# Editing a nanobody against a MerR-type protein

The starting design was a 118-residue nanobody modelled against a bacterial HTH MerR-type domain-containing protein, or possibly one domain of it.

Target: MSQEILYTVPQLSKELAITERTIRFYESKNLIKPKRVGSTRIFNYKDRARLLIILRAKKLGFSLKEIKTYLDLYEVEPSQKIQSKNALKAISHRLFQLEDQKKEINIIIKELKSLKKDIVKTLEHS

Starting nanobody: EVQLQASGGGLVQPGGSLRLSCAASGIIVSNYLMSWYRQAPGKQREVVATINFLGRTAYQDSVEGRFTISRDMAKNTVYLQMNSLKPEDTAVYFCNAIGAFILLGEYWGQGTQVTVSS

The two are predicted to dock like this:
Amino acid sequence: MSQEILYTVPQLSKELAITERTIRFYESKNLIKPKRVGSTRIFNYKDRARLLIILRAKKLGFSLKEIKTYLDLYEVEPSQKIQSKNALKAISHRLFQLEDQKKEINIIIKELKSLKKDIVKTLEHS
Amino acid sequence: EVQLQASGGGLVQPGGSLRLSCAASGIIVSNYLMSWYRQAPGKQREVVATINFLGRTAYQDSVEGRFTISRDMAKNTVYLQMNSLKPEDTAVYFCNAIGAFILLGEYWGQGTQVTVSS
Repeated sequence: MSQEILYTVPQLSKELAITERTIRFYESKNLIKPKRVGSTRIFNYKDRARLLIILRAKKLGFSLKEIKTYLDLYEVEPSQKIQSKNALKAISHRLFQLEDQKKEINIIIKELKSLKKDIVKTLEHS
Repeated sequence: EVQLQASGGGLVQPGGSLRLSCAASGIIVSNYLMSWYRQAPGKQREVVATINFLGRTAYQDSVEGRFTISRDMAKNTVYLQMNSLKPEDTAVYFCNAIGAFILLGEYWGQGTQVTVSS
């Protein structure tokens, strides 16, 4: 195990295009738990993978609590197949939420367009 | 099948410019963390520029201000615009795509040679 790839905060910041403050923030929220050698944080391949998961899930609109739940399952589940099934469940739930929000947004858009049309006509005929 | 086709390398004089392209197939580049790496003879491969899932960019200190990473969603392509090139930028440049969360995958393109000499 002497050849395990290890990363520092500056290295991950450059490789993942996130600030060092963001990495420390995720540590403070217990989303990642790097080892410490003195005052220096040392990240391994699993820590890098967890950061990548966090970034992707944040883009998709998952909350930090939802991300932590997934990461806790990812940590204890060795099977890629089961990890993929858990990921599929989370994606399906998020898709359902987004489709529902899309329907609500479309309703509001239609109402606003109708109101705008009515106001314009009122201004033209009054 | 995922393929990353890197191109745009060549021989250029110091102070010149090149634009590298990484055309992707089998993935959608905005769903991946995309990076350019380089490897000079006798040196380890090092990250040069990254654009992450959120569109945020980061650069190696020695190229910041001179290089710009970007992506074109219509062409599914990632670019590295390299300006004010220096002899120390001479290397083979590789594009890299990293997936996360749901489908873990890391993909590398074949390198394209950049040579900066008079």

Numbering is sequential along each chain. The nanobody's CDR2 lay along target residues Lys14 to Ala17, making hydrogen bonds to their backbone, and reached the target helix bearing Leu52, Leu55, Arg56 and Lys59. CDR1 touched target Leu16 and Arg56, while CDR3 set Phe101 among several largely hydrophobic target side chains.

All structures and effects on binding here are computed, not measured, and reflect how a structure prediction model judged the interface. Each round edited the baseline, the best design up to that point.

## 1. Asn52→Val

Asn52→Val in CDR2 was predicted to be very harmful. The asparagine had hydrogen-bonded to the backbone of target Leu16 and Ala17, and the variant could not be placed reliably on the target. Valine has no polar side-chain atoms, so losing those bonds was the likely cause.

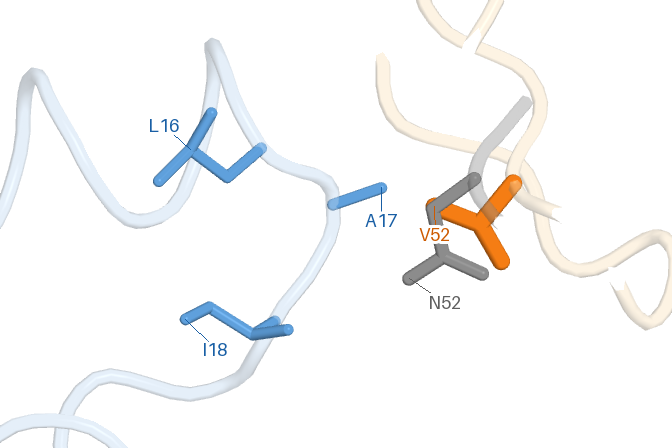
Asn52→Val near target Leu16, Ala17 and Ile18, with the old side chain gray, the new one orange and target residues blue. Each close-up shows one of several predicted models, with close polar atoms joined by dashes; some don't hold up in repeat predictions, and the text doesn't count them.

## 2. Asn31→Glu

Asn31→Glu in CDR1 was favored by the calculation and entered the baseline. Both residues rested against target Arg56, but the asparagine's hydrogen bond gave way to one involving backbone. Binder Phe101 lost its backbone hydrogen bond to target Tyr70. A negative charge may suit this basic region, although no salt bridge appeared.

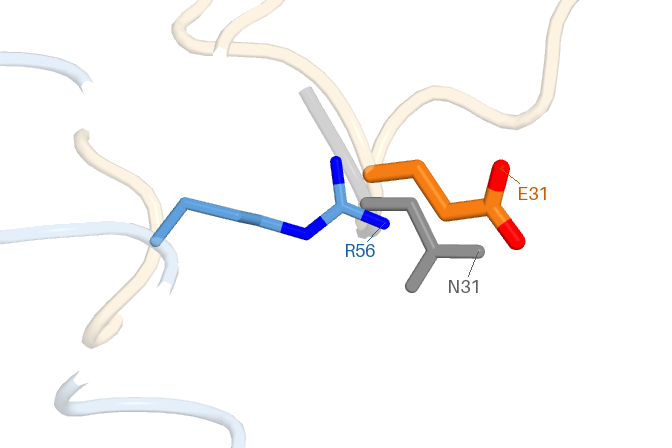
Asn31→Glu beside target Arg56.

## 3. Ile102→Val

Ile102→Val in CDR3 was superior by the score and was kept. In the current baseline the isoleucine no longer touched the target consistently, whereas valine settled against target Ile91. The shorter hydrophobic side chain perhaps fitted more easily.

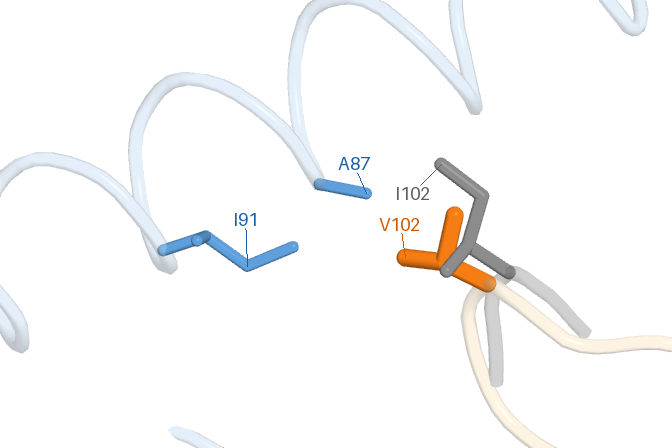
Ile102→Val with target Ala87 and Ile91.

## 4. Phe53→Leu

The calculation disfavored Phe53→Leu in CDR2. Leucine retained contact with target Leu55 and Arg56, but lost target Leu52 and the backbone hydrogen bond to Lys59. Binder Ser30, Leu33 and Leu54 picked up contacts, yet these apparently could not replace the broad aromatic ring.

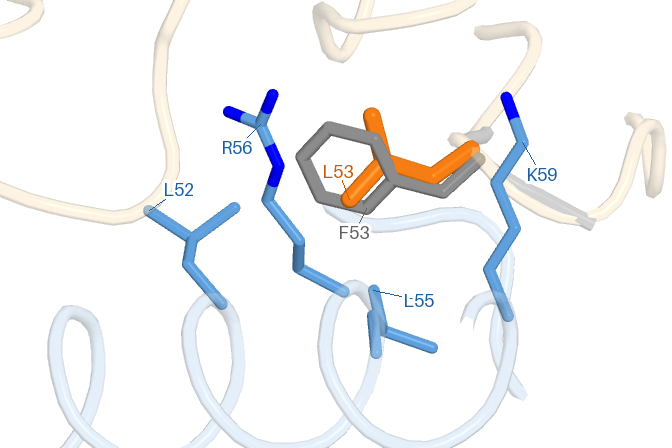
Phe53→Leu among target Leu52, Leu55, Arg56 and Lys59.

## 5. Thr50→Lys

Thr50→Lys in CDR2 was far inferior by the score. Threonine had hydrogen-bonded to the backbone of target Lys14 and Glu15 while nestling against Glu15, Leu16 and Ala17. With lysine, no dependable binding arrangement emerged. A long, charged chain probably could not occupy a site suited to a short hydroxyl group.

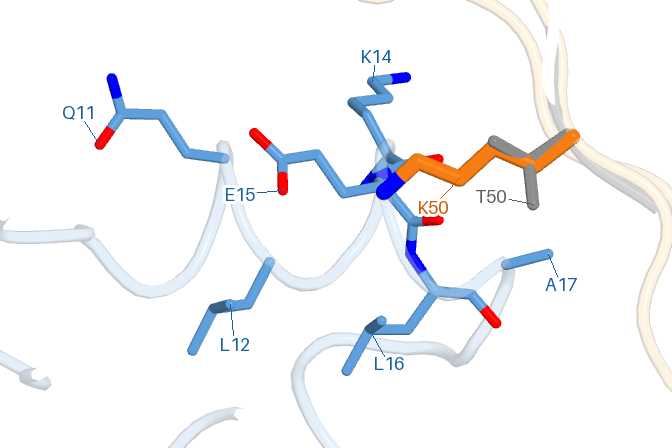
Thr50→Lys, overlaid on the earlier design's pose, near target Lys14, Glu15, Leu16 and Ala17.

## 6. Arg56→Tyr

Changing the binder's own Arg56, in CDR2, was predicted to be harmless: Arg56→Tyr scored about level, and the baseline stayed. Arginine had only grazed target Ala17 and Thr19, and tyrosine grazed Ala17. This position seemed too peripheral for the swap to matter.

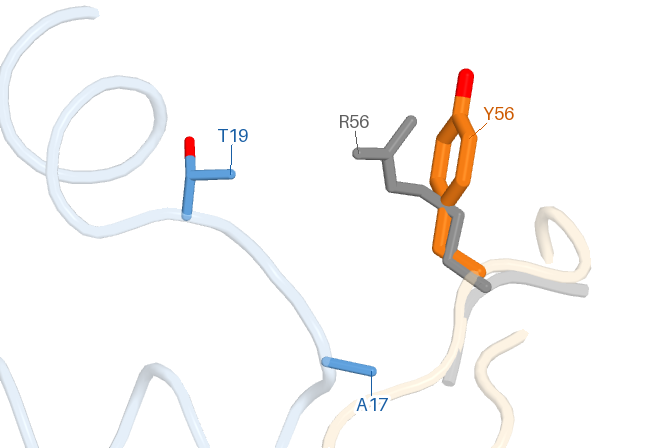
Binder Arg56→Tyr near target Ala17 and Thr19.

## 7. Gly99→Glu

Gly99→Glu in CDR3 was predicted to be helpful and was carried forward. Neither residue made a lasting target contact, but others shifted. Binder Ala100 gained a backbone hydrogen bond to target Arg56, binder Leu54 reached target Lys58, and binder Phe101 exchanged target Leu60 for Ala57. The benefit may have been indirect, since replacing glycine restricts a loop's flexibility.

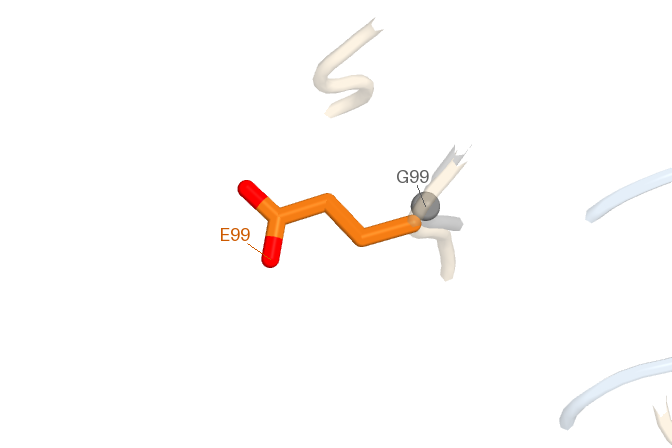
Gly99→Glu, with no target residue close enough to draw.

## 8. Asn52→Leu

Asn52→Leu was strongly disfavored by the calculation. As with valine, the model found no convincing placement for the nanobody. Leucine resembles asparagine in size and branching, which strengthened the inference that this CDR2 position needed an amide's hydrogen bonds to the backbone of target Leu16 and Ala17.

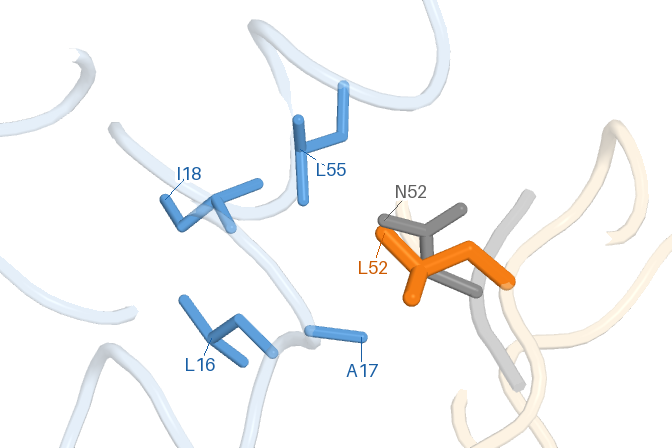
Asn52→Leu, overlaid on the earlier design's pose, near target Leu16, Ala17, Ile18 and Leu55.

## 9. Leu54→Asp

Leu54→Asp in CDR2 was predicted to be very harmful. Leucine had lain against target Lys58 and Lys59, while aspartate only brushed Lys59. Binder Ala100 also lost its hydrogen bond to target Arg56. Lysines have long hydrocarbon stems, and covering those was probably worth more here than offering an opposite charge.

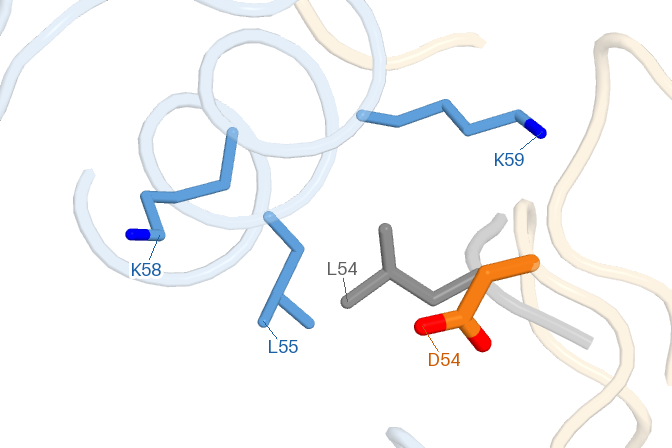
Leu54→Asp beside target Leu55, Lys58 and Lys59.

## 10. Ala100→Gln

By the score, Ala100→Gln in CDR3 was much inferior. Glutamine kept contact with target Leu52 and added Ala49, but lost alanine's backbone hydrogen bond to Arg56. Binder Glu99 gained a salt bridge to that arginine, while binder Val47, Leu54 and Val102 each lost a contact. The larger polar side chain may have displaced the loop.

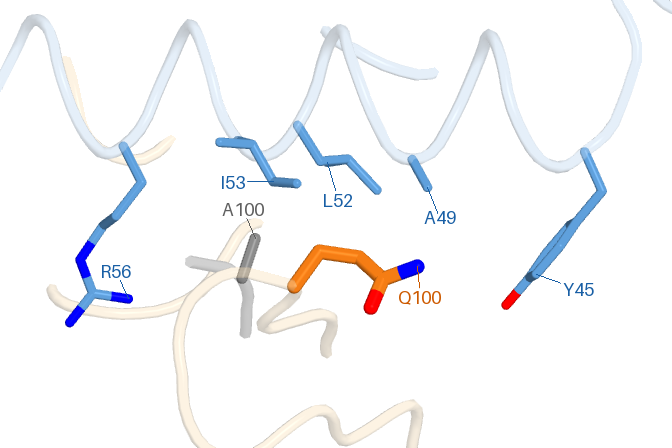
Ala100→Gln near target Ala49, Leu52, Ile53 and Arg56.

## 11. Leu33→Val

The calculation strongly disfavored Leu33→Val in CDR1. Leucine had pressed against target Leu16, but valine only skimmed Glu15, Leu16 and Leu52. Among other shifts, binder Phe101 gained target Ile53 and lost its packing with Phe62 and Tyr70. Valine was probably too short to fill this hydrophobic spot.

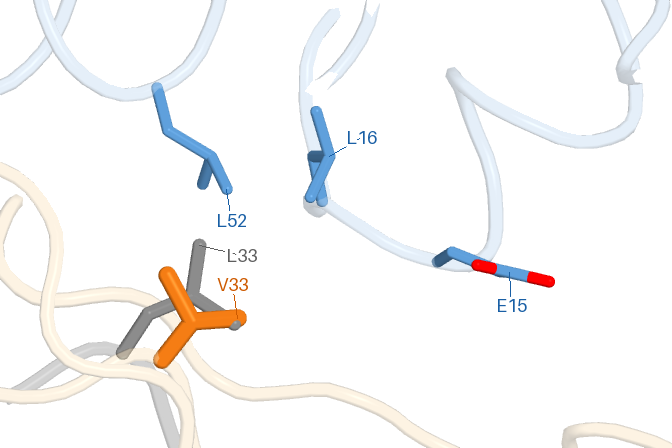
Leu33→Val with target Glu15, Leu16 and Leu52.

## 12. Ser30→Ile

Ser30→Ile in CDR1 was predicted to be essentially neutral and was not adopted. Both side chains made only glancing contact with target Lys59, so the extra hydrophobic bulk apparently found nothing to cover.

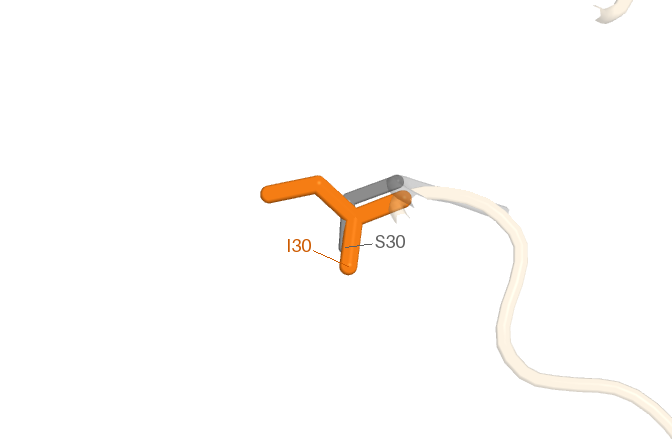
Ser30→Ile, with no target residue near enough to be shown.

## 13. Leu33→Tyr

Leu33→Tyr was far inferior by the score. Tyrosine kept target Leu16 and also reached Leu52 and Leu55, and new polar contacts formed elsewhere. However, binder Val47 and Leu54 lost target Lys14 and Lys58, respectively, and binder Ala100 lost its bond to target Arg56. Together with the valine result, this suggested a site sized for leucine, where extra bulk disturbed the surrounding fit.

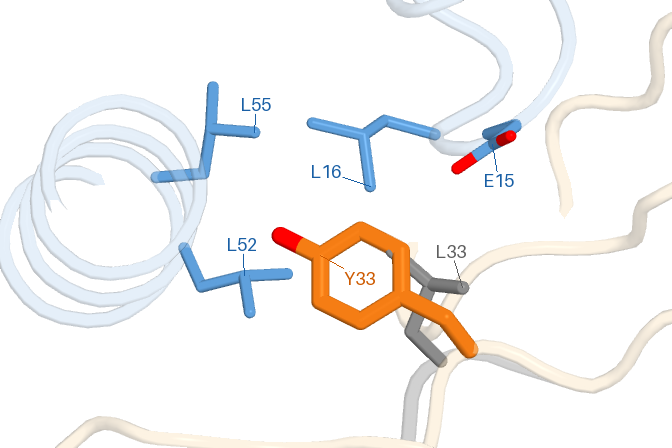
Leu33→Tyr among target Glu15, Leu16, Leu52 and Leu55.

## 14. Phe101→Tyr

Phe101→Tyr in CDR3 was predicted to be highly harmful. Phenylalanine had contacted target Arg56, Ala57, Phe62, Tyr70 and Ile91, with a backbone hydrogen bond to Tyr70. Tyrosine retained only Arg56, to which it hydrogen-bonded, and binder Leu54, Ala100 and Val102 also lost contacts. The largely nonpolar pocket probably could not accommodate the added hydroxyl.

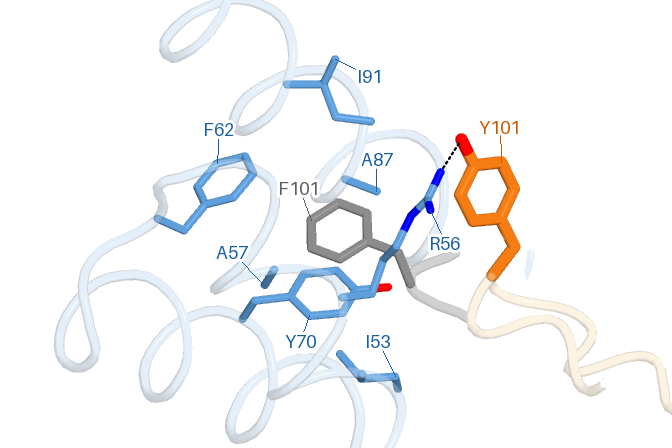
Phe101→Tyr with target Arg56, Ala57, Phe62, Tyr70 and Ile91.

## 15. Ala58→Tyr

Ala58→Tyr in CDR2 was disfavored by the calculation. Tyrosine touched target Lys14 and Ala17 just as alanine had, but Lys14 lost both its backbone hydrogen bond with binder Tyr59 and its salt bridge with binder Asp61. The ring may have crowded the lysine away from these partners.

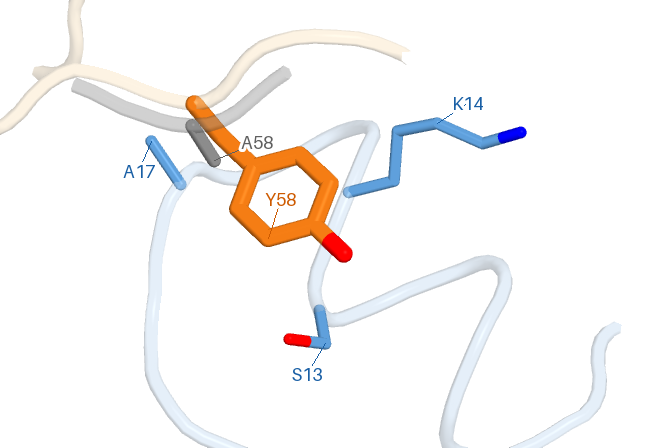
Ala58→Tyr beside target Ser13, Lys14 and Ala17.

## 16. Phe101→Pro

Phe101→Pro proved much inferior by the score. Proline touched target Leu52 and Ile53, abandoning all of phenylalanine's contacts. Neighboring binder Ala100 lost target Leu52 and its hydrogen bond to Arg56, though it now leaned on that arginine. Proline probably could not fill the pocket, and its constrained backbone may have reshaped CDR3.

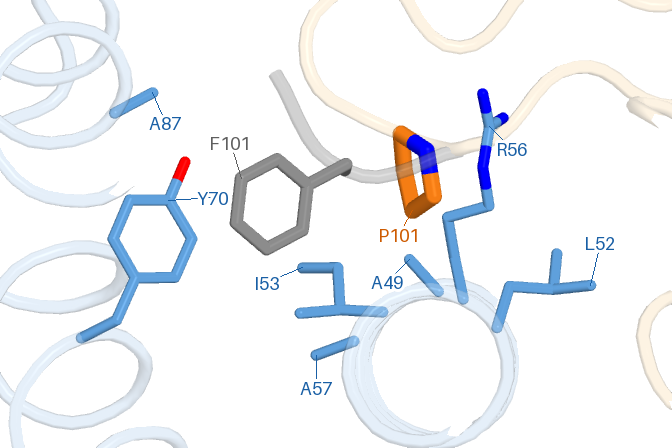
Phe101→Pro near target Leu52, Ile53, Arg56, Ala57 and Tyr70.

## The final design

The best design combined Asn31→Glu + Ile102→Val + Gly99→Glu. It was far superior to the start by the score, with a confidently predicted interface.

Final nanobody: EVQLQASGGGLVQPGGSLRLSCAASGIIVSEYLMSWYRQAPGKQREVVATINFLGRTAYQDSVEGRFTISRDMAKNTVYLQMNSLKPEDTAVYFCNAIEAFVLLGEYWGQGTQVTVSS

Neither new glutamate held a steady target contact in this model, so the contacts did not fully explain the gain. Binder Val102 now rested on target Ala87, binder Leu104 lay against target Ala49 and Leu52, and binder Glu106 formed a salt bridge with target Arg48.

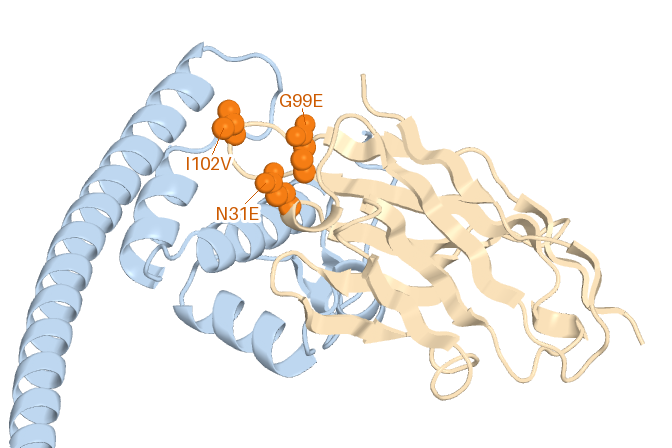
The final complex, with the target pale blue, the binder pale orange and side chains that differ from the start as orange spheres.

## What this target wants

The predictions favored short polar side chains, binder Thr50 and Asn52, bonding to the target backbone from Lys14 to Ala17. A small residue at binder position 58 appeared to leave target Lys14 free to meet binder Tyr59 and Asp61.

They also favored closely fitted hydrophobic groups: binder Phe101 in the pocket around target Phe62, Tyr70 and Ile91, binder Phe53 on target Leu55 and Arg56, binder Leu33 on target Leu16, and binder Leu54 along target Lys58 and Lys59. In the binder, alanine suited position 100, valine 102, and glutamate 31 and 99, while positions 30 and 56 tolerated the swaps tried.

The binder changes to avoid, by these predictions, were hydrophobic replacements at 52, lysine at 50, aspartate at 54, a smaller residue at 53, added bulk at 58 or 100, resizing at 33, and tyrosine or proline at 101.